Designing a nanobody against an MdcG domain

The target is the phosphoribosyl-dephospho-CoA transferase MdcG C-terminal domain-containing protein from Synergistaceae.

Target sequence: MKLYKRHDMLDISFEGRARIFFDLMAKAESISMDVLKATILARYHNGYVPGIVRRGDISAYGEVNVGFVYPWRVSDSRLRIANIVYPNEILGVISPYILPYCEYQVESRCMAALKDVSLLLEAQKGHIGVIGSAALEIVTGYCYTDGNSDLDLIIQGQTLCDLTETYTVLAQIGQKHRVKIDAEVQLRNGYGIKADELFIGSQTLLGKSLCDVRLFNRENIIETLNSQEEFTWKLSQESQEKS

Starting nanobody, numbered sequentially along the chain: QVQLQESGGGLVQAGGSLRLSCAASGGTFRLVVMAWFRQAPGKAREFAAGIFVEEDYTDYEDSVKGRFTISRDNAKNTMYLQMNSLKPEDTAVYYCAALYGDGGSGLELNDYKFYWGKGTQVTVSS

Modelled complex:
Amino acid sequence: MKLYKRHDMLDISFEGRARIFFDLMAKAESISMDVLKATILARYHNGYVPGIVRRGDISAYGEVNVGFVYPWRVSDSRLRIANIVYPNEILGVISPYILPYCEYQVESRCMAALKDVSLLLEAQKGHIGVIGSAALEIVTGYCYTDGNSDLDLIIQGQTLCDLTETYTVLAQIGQKHRVKIDAEVQLRNGYGIKADELFIGSQTLLGKSLCDVRLFNRENIIETLNSQEEFTWKLSQESQEKS
Amino acid sequence: QVQLQESGGGLVQAGGSLRLSCAASGGTFRLVVMAWFRQAPGKAREFAAGIFVEEDYTDYEDSVKGRFTISRDNAKNTMYLQMNSLKPEDTAVYYCAALYGDGGSGLELNDYKFYWGKGTQVTVSS
């Protein structure tokens, strides 16, 4: 059984997207017509909106919980739905960790900052990924970012030393482009923490997982970051999937 | 503006068949999706069948699956609903609905319009 990670973007077959559309249409009295239009319009060849893996039950049924975030807005909010997809509807997976190094247009400060991340932190390739609106823009080709967009990053497999260097470079990039860079650090225990919380020196840090939210002692976080054995195995797995 | 006109409704005995048609007029826009909805007396309108036009992909509500067949003549902007093995529970007003592309880049919600027909009555006697 194939396991997908949070923030993975799934390429959903036309049959899967059509099934979701008609399921929504069957509930038409409770669903806006703009949502129905969005699910159809997301079928363009180079801009299919992916299913973003989100928290859900670890089930033997093989279903995957996904969110779809469409580029179109109604009343300043993007249209979104949550649904399930079945294994036979999944054509491929795109990891957030390959996206900074893909080809993409640089038409916002957010995307310009991301380009600098890929150039100035090239030695950390595979450890730094992008999520959120910038990731969706790269995958779909739709204009998800604007002049107010933050750059949302995800970091894995770094020791405290490497992370400190990465954080310093990210601060310089954010200042240069006048972009807020939000970085989430993935721990091998399945929790993500905000990099800012770690570097302000807090003794207790908030960790978020697929299942819950917990507080962690700073010393335990540092020990987890400096253990390399699990992350070496994971990097090998992810490099193999990029091809 | 696009206009949708249903036809082919009527009275039929249980076990019988009808073929509904939905003809589009008033535009040269690209048809994307067509669907049939139905509304029984005292009930909310519900989805019955739909088709993604270019992909020729169909789906059906469970209660009509195997009995109803949706199809389209690509040259004529006409959708059909073949209804076989009709039951009294199929008695309803049947509405055609369509989504068209009507200009622009094709990348905006306002480049697409959703239209409803006026409905056609189907009555299935026991």

None of these binders has been made or tested, and all structures and effects on binding are computed predictions.

1. What happens when L99F puts an aromatic ring into the binder's CDR3? The mutant is predicted to bind better and becomes the working design. Leu99 rests only on the target's Ile40, while Phe99 keeps that contact and adds Phe21, Leu36 and Lys37. The broad ring probably fills a mostly hydrophobic space that leucine leaves partly empty.

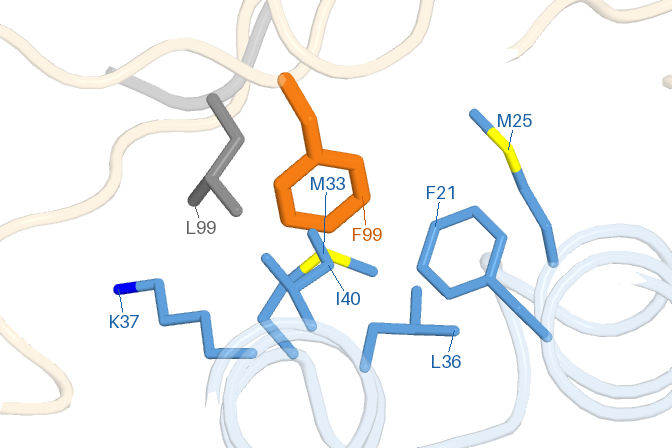
L99F beside the target's Phe21, Leu36, Lys37 and Ile40, with the old side chain in gray, the new one in orange and target residues in blue. The close-ups each come from a single predicted structure, whose polar contacts are dashed; a bond that most other predictions lack is treated as absent in the text.

2. How does R30I/V32N/F99L/Y112F compare? It comes out far behind in the prediction. Back at leucine, position 99 gives up the target's Leu36 and Lys37. In CDR1, Asn32 trades valine's packing on target Ile40 for a hydrogen bond to Tyr44, and Ile30 finds no steady partner. Phe112 actually extends its packing, to target Lys37 and Tyr44. Undoing the first edit likely contributes, but the blame cannot be divided.

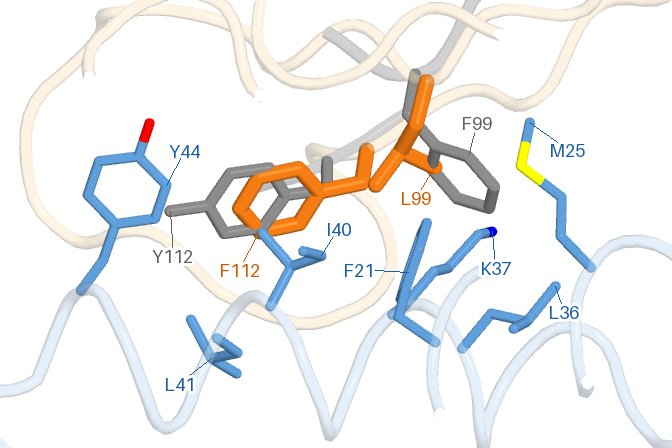
Y112F and F99L with the target's Phe21, Lys37, Ile40, Leu41 and Tyr44.

3. What about G50N/E55Q/E108D/L109D, spread over CDR2 and CDR3? This mutant scores far below the working design, and its placement on the target is too uncertain to read contacts from. Gln55 lacks the charge that pairs Glu55 with the target's Arg43. Asp109 puts a carboxylate where leucine lies against target Ala38, Leu41, Trp72 and the acidic Asp34. Either could plausibly disrupt the interface.

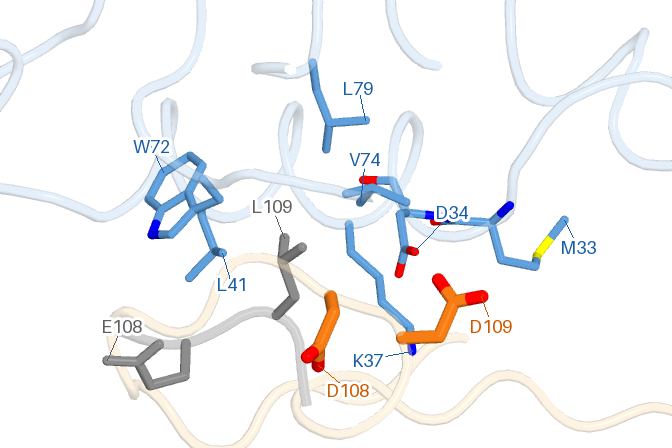
L109D and E108D, overlaid on the earlier design's pose, near the target's Asp34, Lys37, Leu41 and Trp72.

4. What do the smaller side chains of L107G/L109V do in CDR3? They are expected to reduce affinity sharply. Leu107 packs against the target's His45 and makes a backbone hydrogen bond to Trp72, but glycine keeps neither and only grazes the surface. Val109 retains target Lys37, Leu41 and Trp72 while losing Asp34 and Ala38. The loop seems to suffer from less hydrophobic bulk, and perhaps from glycine's flexibility.

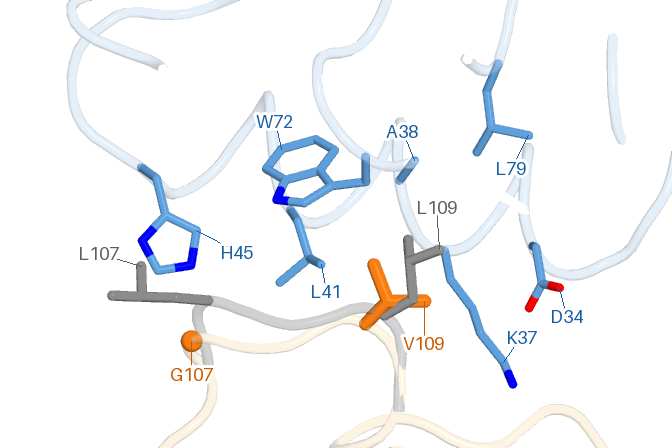
L109V and L107G with the target's Asp34, Ala38, Leu41, His45 and Trp72.

5. How does Y112T fare on its own? It is predicted to bind worse. Tyr112 covers the target's Ile40 and Leu41 and hydrogen-bonds through the backbone to Lys37, whereas threonine merely packs on Lys37. The binder's Leu109 also loses target Leu41, though its Leu107 picks up Tyr142. A short, polar side chain is probably a poor cover for this nonpolar stretch of helix.

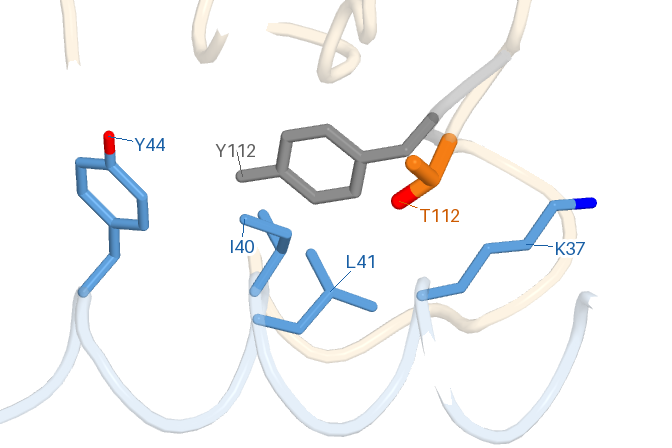
Y112T beside the target's Lys37, Ile40, Leu41 and Tyr44.

6. What follows when E55Y swaps a charge for a ring in CDR2? The edit is predicted to be very damaging. Tyr55 still packs on the target's Phe14 and adds Tyr44, but glutamate's salt bridge to Arg43 is gone. The charge pair appears to be worth more than the extra packing, even with a new backbone hydrogen bond between binder Leu109 and target Lys37.

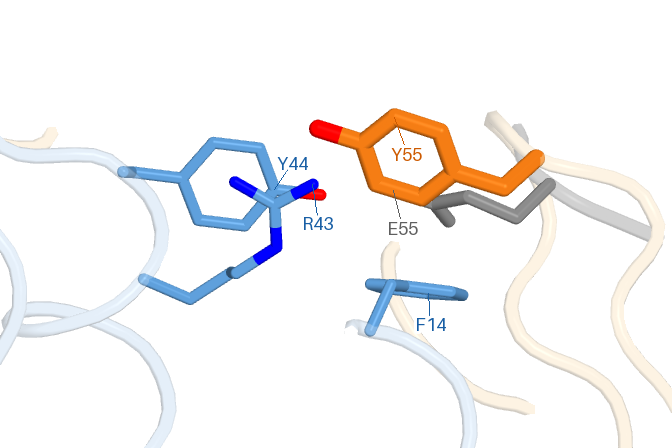
E55Y with the target's Phe14, Arg43 and Tyr44.

7. Where does M34A/F114L leave the design? It comes out ahead in the prediction, and both edits are carried forward. The local contacts explain little: Leu114 touches the target's Met25 and Met33 just as phenylalanine does, and Ala34 only brushes Phe22. Elsewhere, the binder's Ala35 gains target Phe22, and its framework Arg45 hydrogen-bonds to the backbone of target Ala26, while some other packing is lost. The smaller residues may let the nanobody settle differently, but neither can be credited alone.

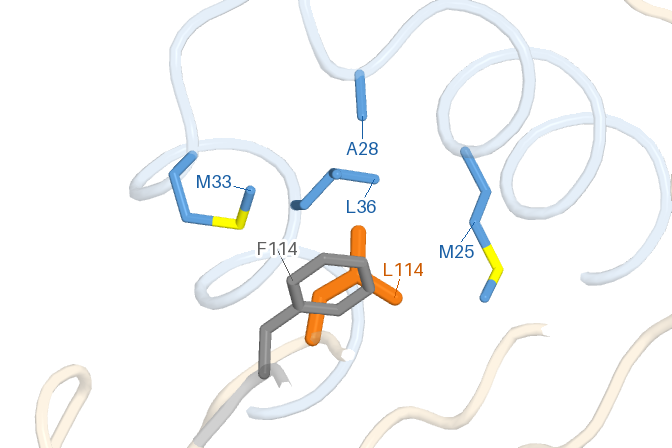
F114L among the target's Met25, Ala28, Met33 and Leu36.

8. How does CDR3 respond to A98T/G106P/L109I/L114F? The mutant scores below the working design. Leu109 now nestles against the target's Lys37, Ala38, Leu41, Trp72 and Leu79. Isoleucine keeps only Lys37, adding a backbone hydrogen bond there and a contact with Asp34. Phe114 gains target Ala28, while positions 98 and 106 have little contact either way. Isoleucine, like valine, branches close to the backbone, which may suit this pocket poorly, though the other edits could also be responsible.

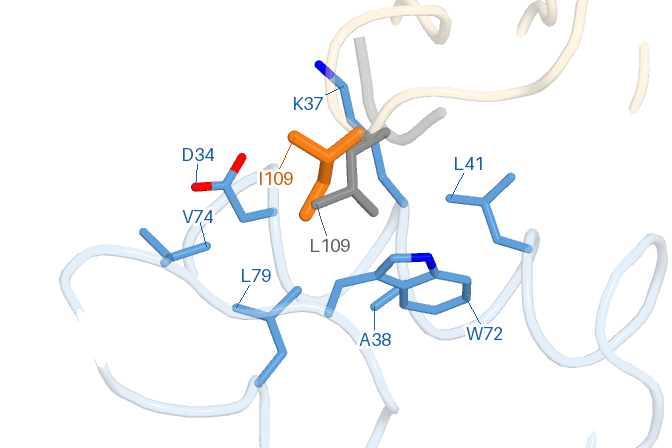
L109I with the target's Asp34, Lys37, Ala38, Leu41, Trp72 and Leu79.

9. What comes of exchanging one aromatic for another with F99Y/Y112W? The pair is expected to reduce affinity. Tyr99 holds the target's Lys37 and Ile40 but loses Phe21 and Leu36, perhaps because a hydroxyl is unwelcome among them. Trp112 still covers target Ile40 and Leu41, yet the backbone hydrogen bond to Lys37 disappears. Here larger rings make a thinner interface.

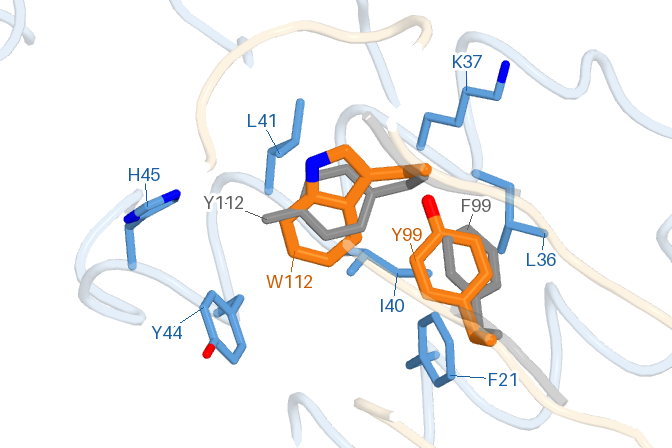
F99Y and Y112W near the target's Phe21, Leu36, Lys37, Ile40 and Leu41.

10. What difference does E108T make? It is predicted to be tolerated, with essentially no change, so the working design stays. Glutamate and threonine alike make only glancing contact with the target's Leu41. Unlike the acid at binder position 55, this one has no salt bridge to lose.

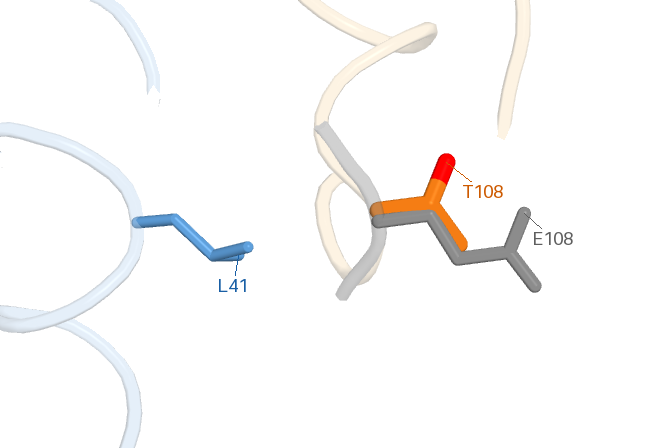
E108T beside the target's Leu41.

11. How does the all-hydrophobic set V33M/A97M/Y112V/L114W turn out? It falls behind in the prediction. Both new methionines pack on the target's Met25, but Trp114 leaves that residue and gains Lys37. Val112 loses target Ile40 and the backbone hydrogen bond to Lys37. The binder's framework residues Phe37 and Arg45 also let go of target Ala26, so the added bulk may disturb the fit gained with the seventh mutant.

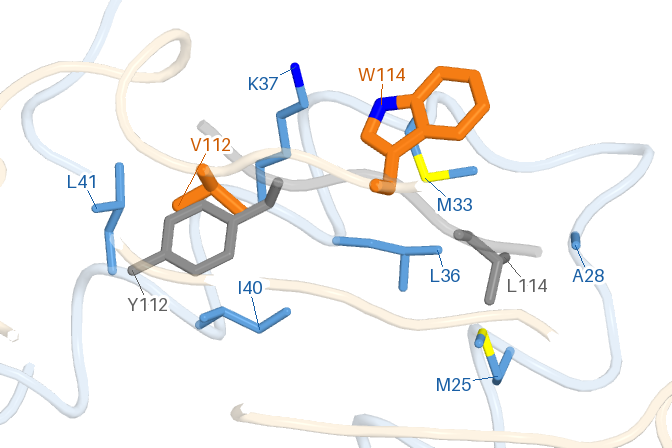
Y112V and L114W with the target's Met25, Met33, Lys37, Ile40 and Leu41.

12. What is the effect of G101R/D102R/E108T/Y112F? These edits are expected to enhance affinity, and all four join the working design. Where Gly101 has no lasting contact, arginine packs on the target's Tyr44 and hydrogen-bonds to it. Phe112 keeps tyrosine's contacts and adds packing on target Lys37 and Tyr44. The binder's Glu54 and Leu107 gather around Tyr44 too, while Arg102 has no steady partner and Thr108 stays peripheral. Enclosing that tyrosine is a plausible source of the gain, though this mutant singles out no edit.

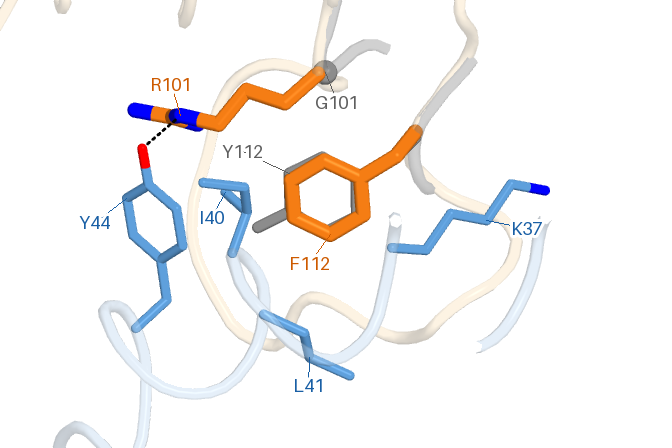
Y112F and G101R around the target's Lys37, Ile40, Leu41 and Tyr44.

13. What if F112Y restores just the hydroxyl? The mutant is predicted to bind worse, which isolates a benefit of phenylalanine in this setting. Tyr112 keeps the backbone hydrogen bond to the target's Lys37 but no longer packs on Lys37 or Tyr44. The binder's Glu54 also loses its salt bridge to target Arg43 and its hydrogen bond to Tyr44, so the hydroxyl may unsettle the whole cluster. Y112F was also part of the second mutant, a reminder that a group's result says little about each member.

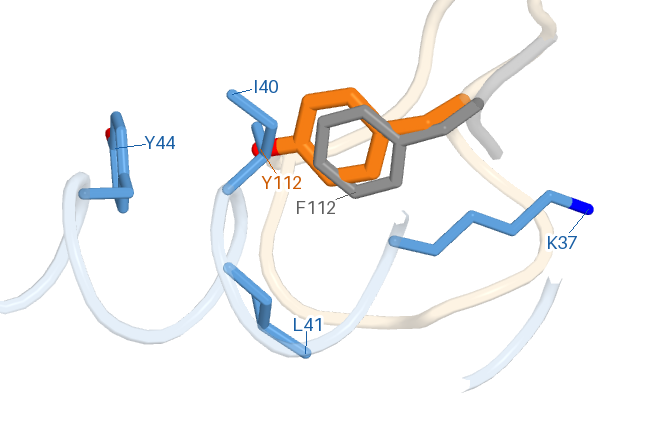
F112Y beside the target's Lys37, Ile40, Leu41 and Tyr44.

14. What does A35V/G50A/R101L/T108I bring? It scores far below the working design. Leu101 has none of arginine's contacts with the target's Tyr44, and binder Glu54 loses its salt bridge to Arg43. Val35 and Ala50 both press on target Phe22, while the binder's Val33 loses touch with it, and Ile108 remains marginal. Crowding at Phe22 and the missing arginine are both possible causes.

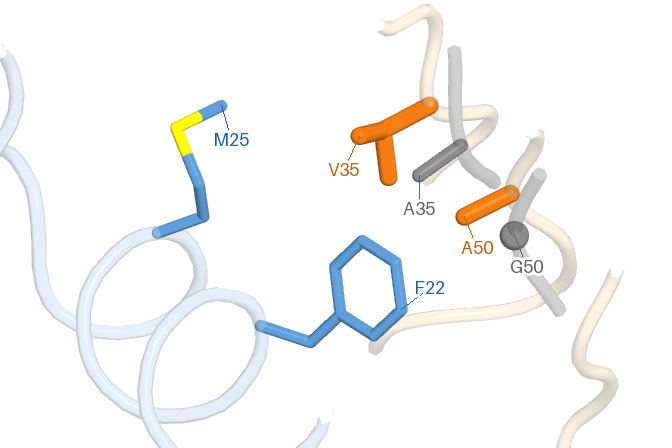
A35V and G50A with the target's Phe22 and Met25.

15. How much does F29L in CDR1 matter? The mutant comes out about level in the prediction and is not kept. Neither side chain has a steady contact with the target. The hydrogen bond from binder Arg101 to target Tyr44 drops out at no clear cost, which cautions against leaning on that bond alone.

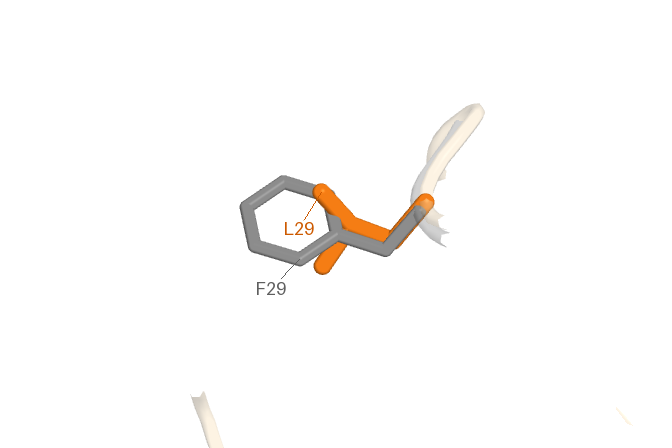
F29L, with no target residue close enough to be drawn.

16. What happens with E55R/L107I/T108A/F112W? The combination is predicted to be strongly damaging. Arg55 sets a positive charge beside the target's Arg43, turning a salt bridge into a likely repulsion. Ile107 loses leucine's packing on target Tyr44 and its backbone hydrogen bond to His45. Trp112 also leaves Tyr44, as do the hydrogen bonds from binder Glu54 and Arg101, while Ala108 changes little. Several losses coincide, but the result fits the earlier cost of replacing Glu55.

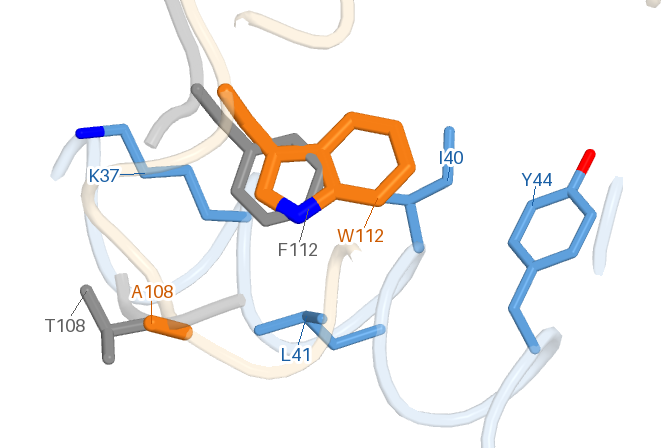
F112W and T108A near the target's Lys37, Ile40, Leu41 and Tyr44.

17. What does Y57L do in CDR2? It is expected to reduce affinity. Tyr57 lies across the target's Phe14, Glu15 and Ala18, whereas leucine reaches only Phe14, and the salt bridge from binder Glu54 to target Arg43 is lost as well. A long, flat ring probably spans this helix surface better.

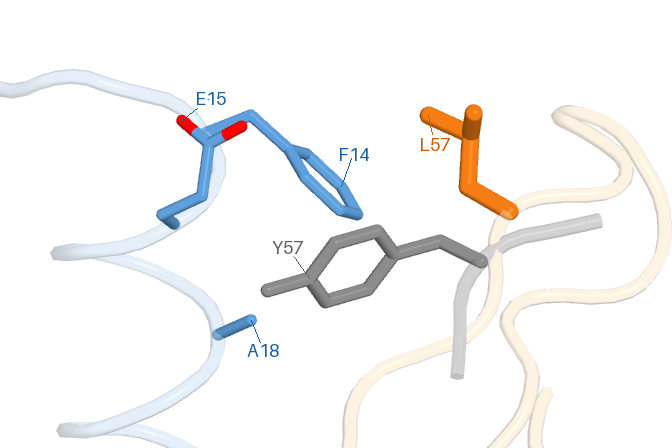
Y57L beside the target's Phe14, Glu15 and Ala18.

The best design overall is the twelfth mutant, which carries M34A/L99F/G101R/D102R/E108T/Y112F/F114L. It is predicted to bind far better than the starting nanobody, with a confidently modelled interface.

Final sequence: QVQLQESGGGLVQAGGSLRLSCAASGGTFRLVVAAWFRQAPGKAREFAAGIFVEEDYTDYEDSVKGRFTISRDNAKNTMYLQMNSLKPEDTAVYYCAAFYRRGGSGLTLNDFKLYWGKGTQVTVSS

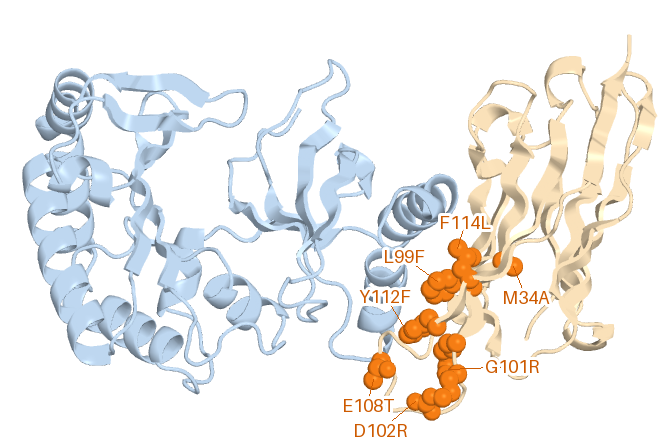
The whole final complex, with the target in pale blue, the binder in pale orange and side chains that differ from the start as orange spheres.

The predictions favor a binder that covers the target's hydrophobic helical face with well-fitted rings. The clearest cases are Phe99 against target Phe21, Leu36, Lys37 and Ile40, Phe112 against target Lys37, Ile40, Leu41 and Tyr44, and Tyr57 along target Phe14 to Ala18. The binder's Phe52, Phe37 and Phe47, never varied here, extend that cover over target Phe21, Phe22 and Met25. Leucine appears to suit binder positions 107, 109 and 114, though these were only changed in groups.

At the polar edge, the predictions favor an acid at binder position 55 facing target Arg43, with Glu54 and Arg101 meeting target Tyr44. They argue against removing or reversing the charge at 55, shrinking the rings at 57, 99 or 112, or adding a hydroxyl at 112. More tentatively, they disfavor tyrosine at 99, tryptophan at 112 and short or charged side chains at 109. Binder positions 29 and 108, which have little or no contact with the target, appear to leave the most freedom.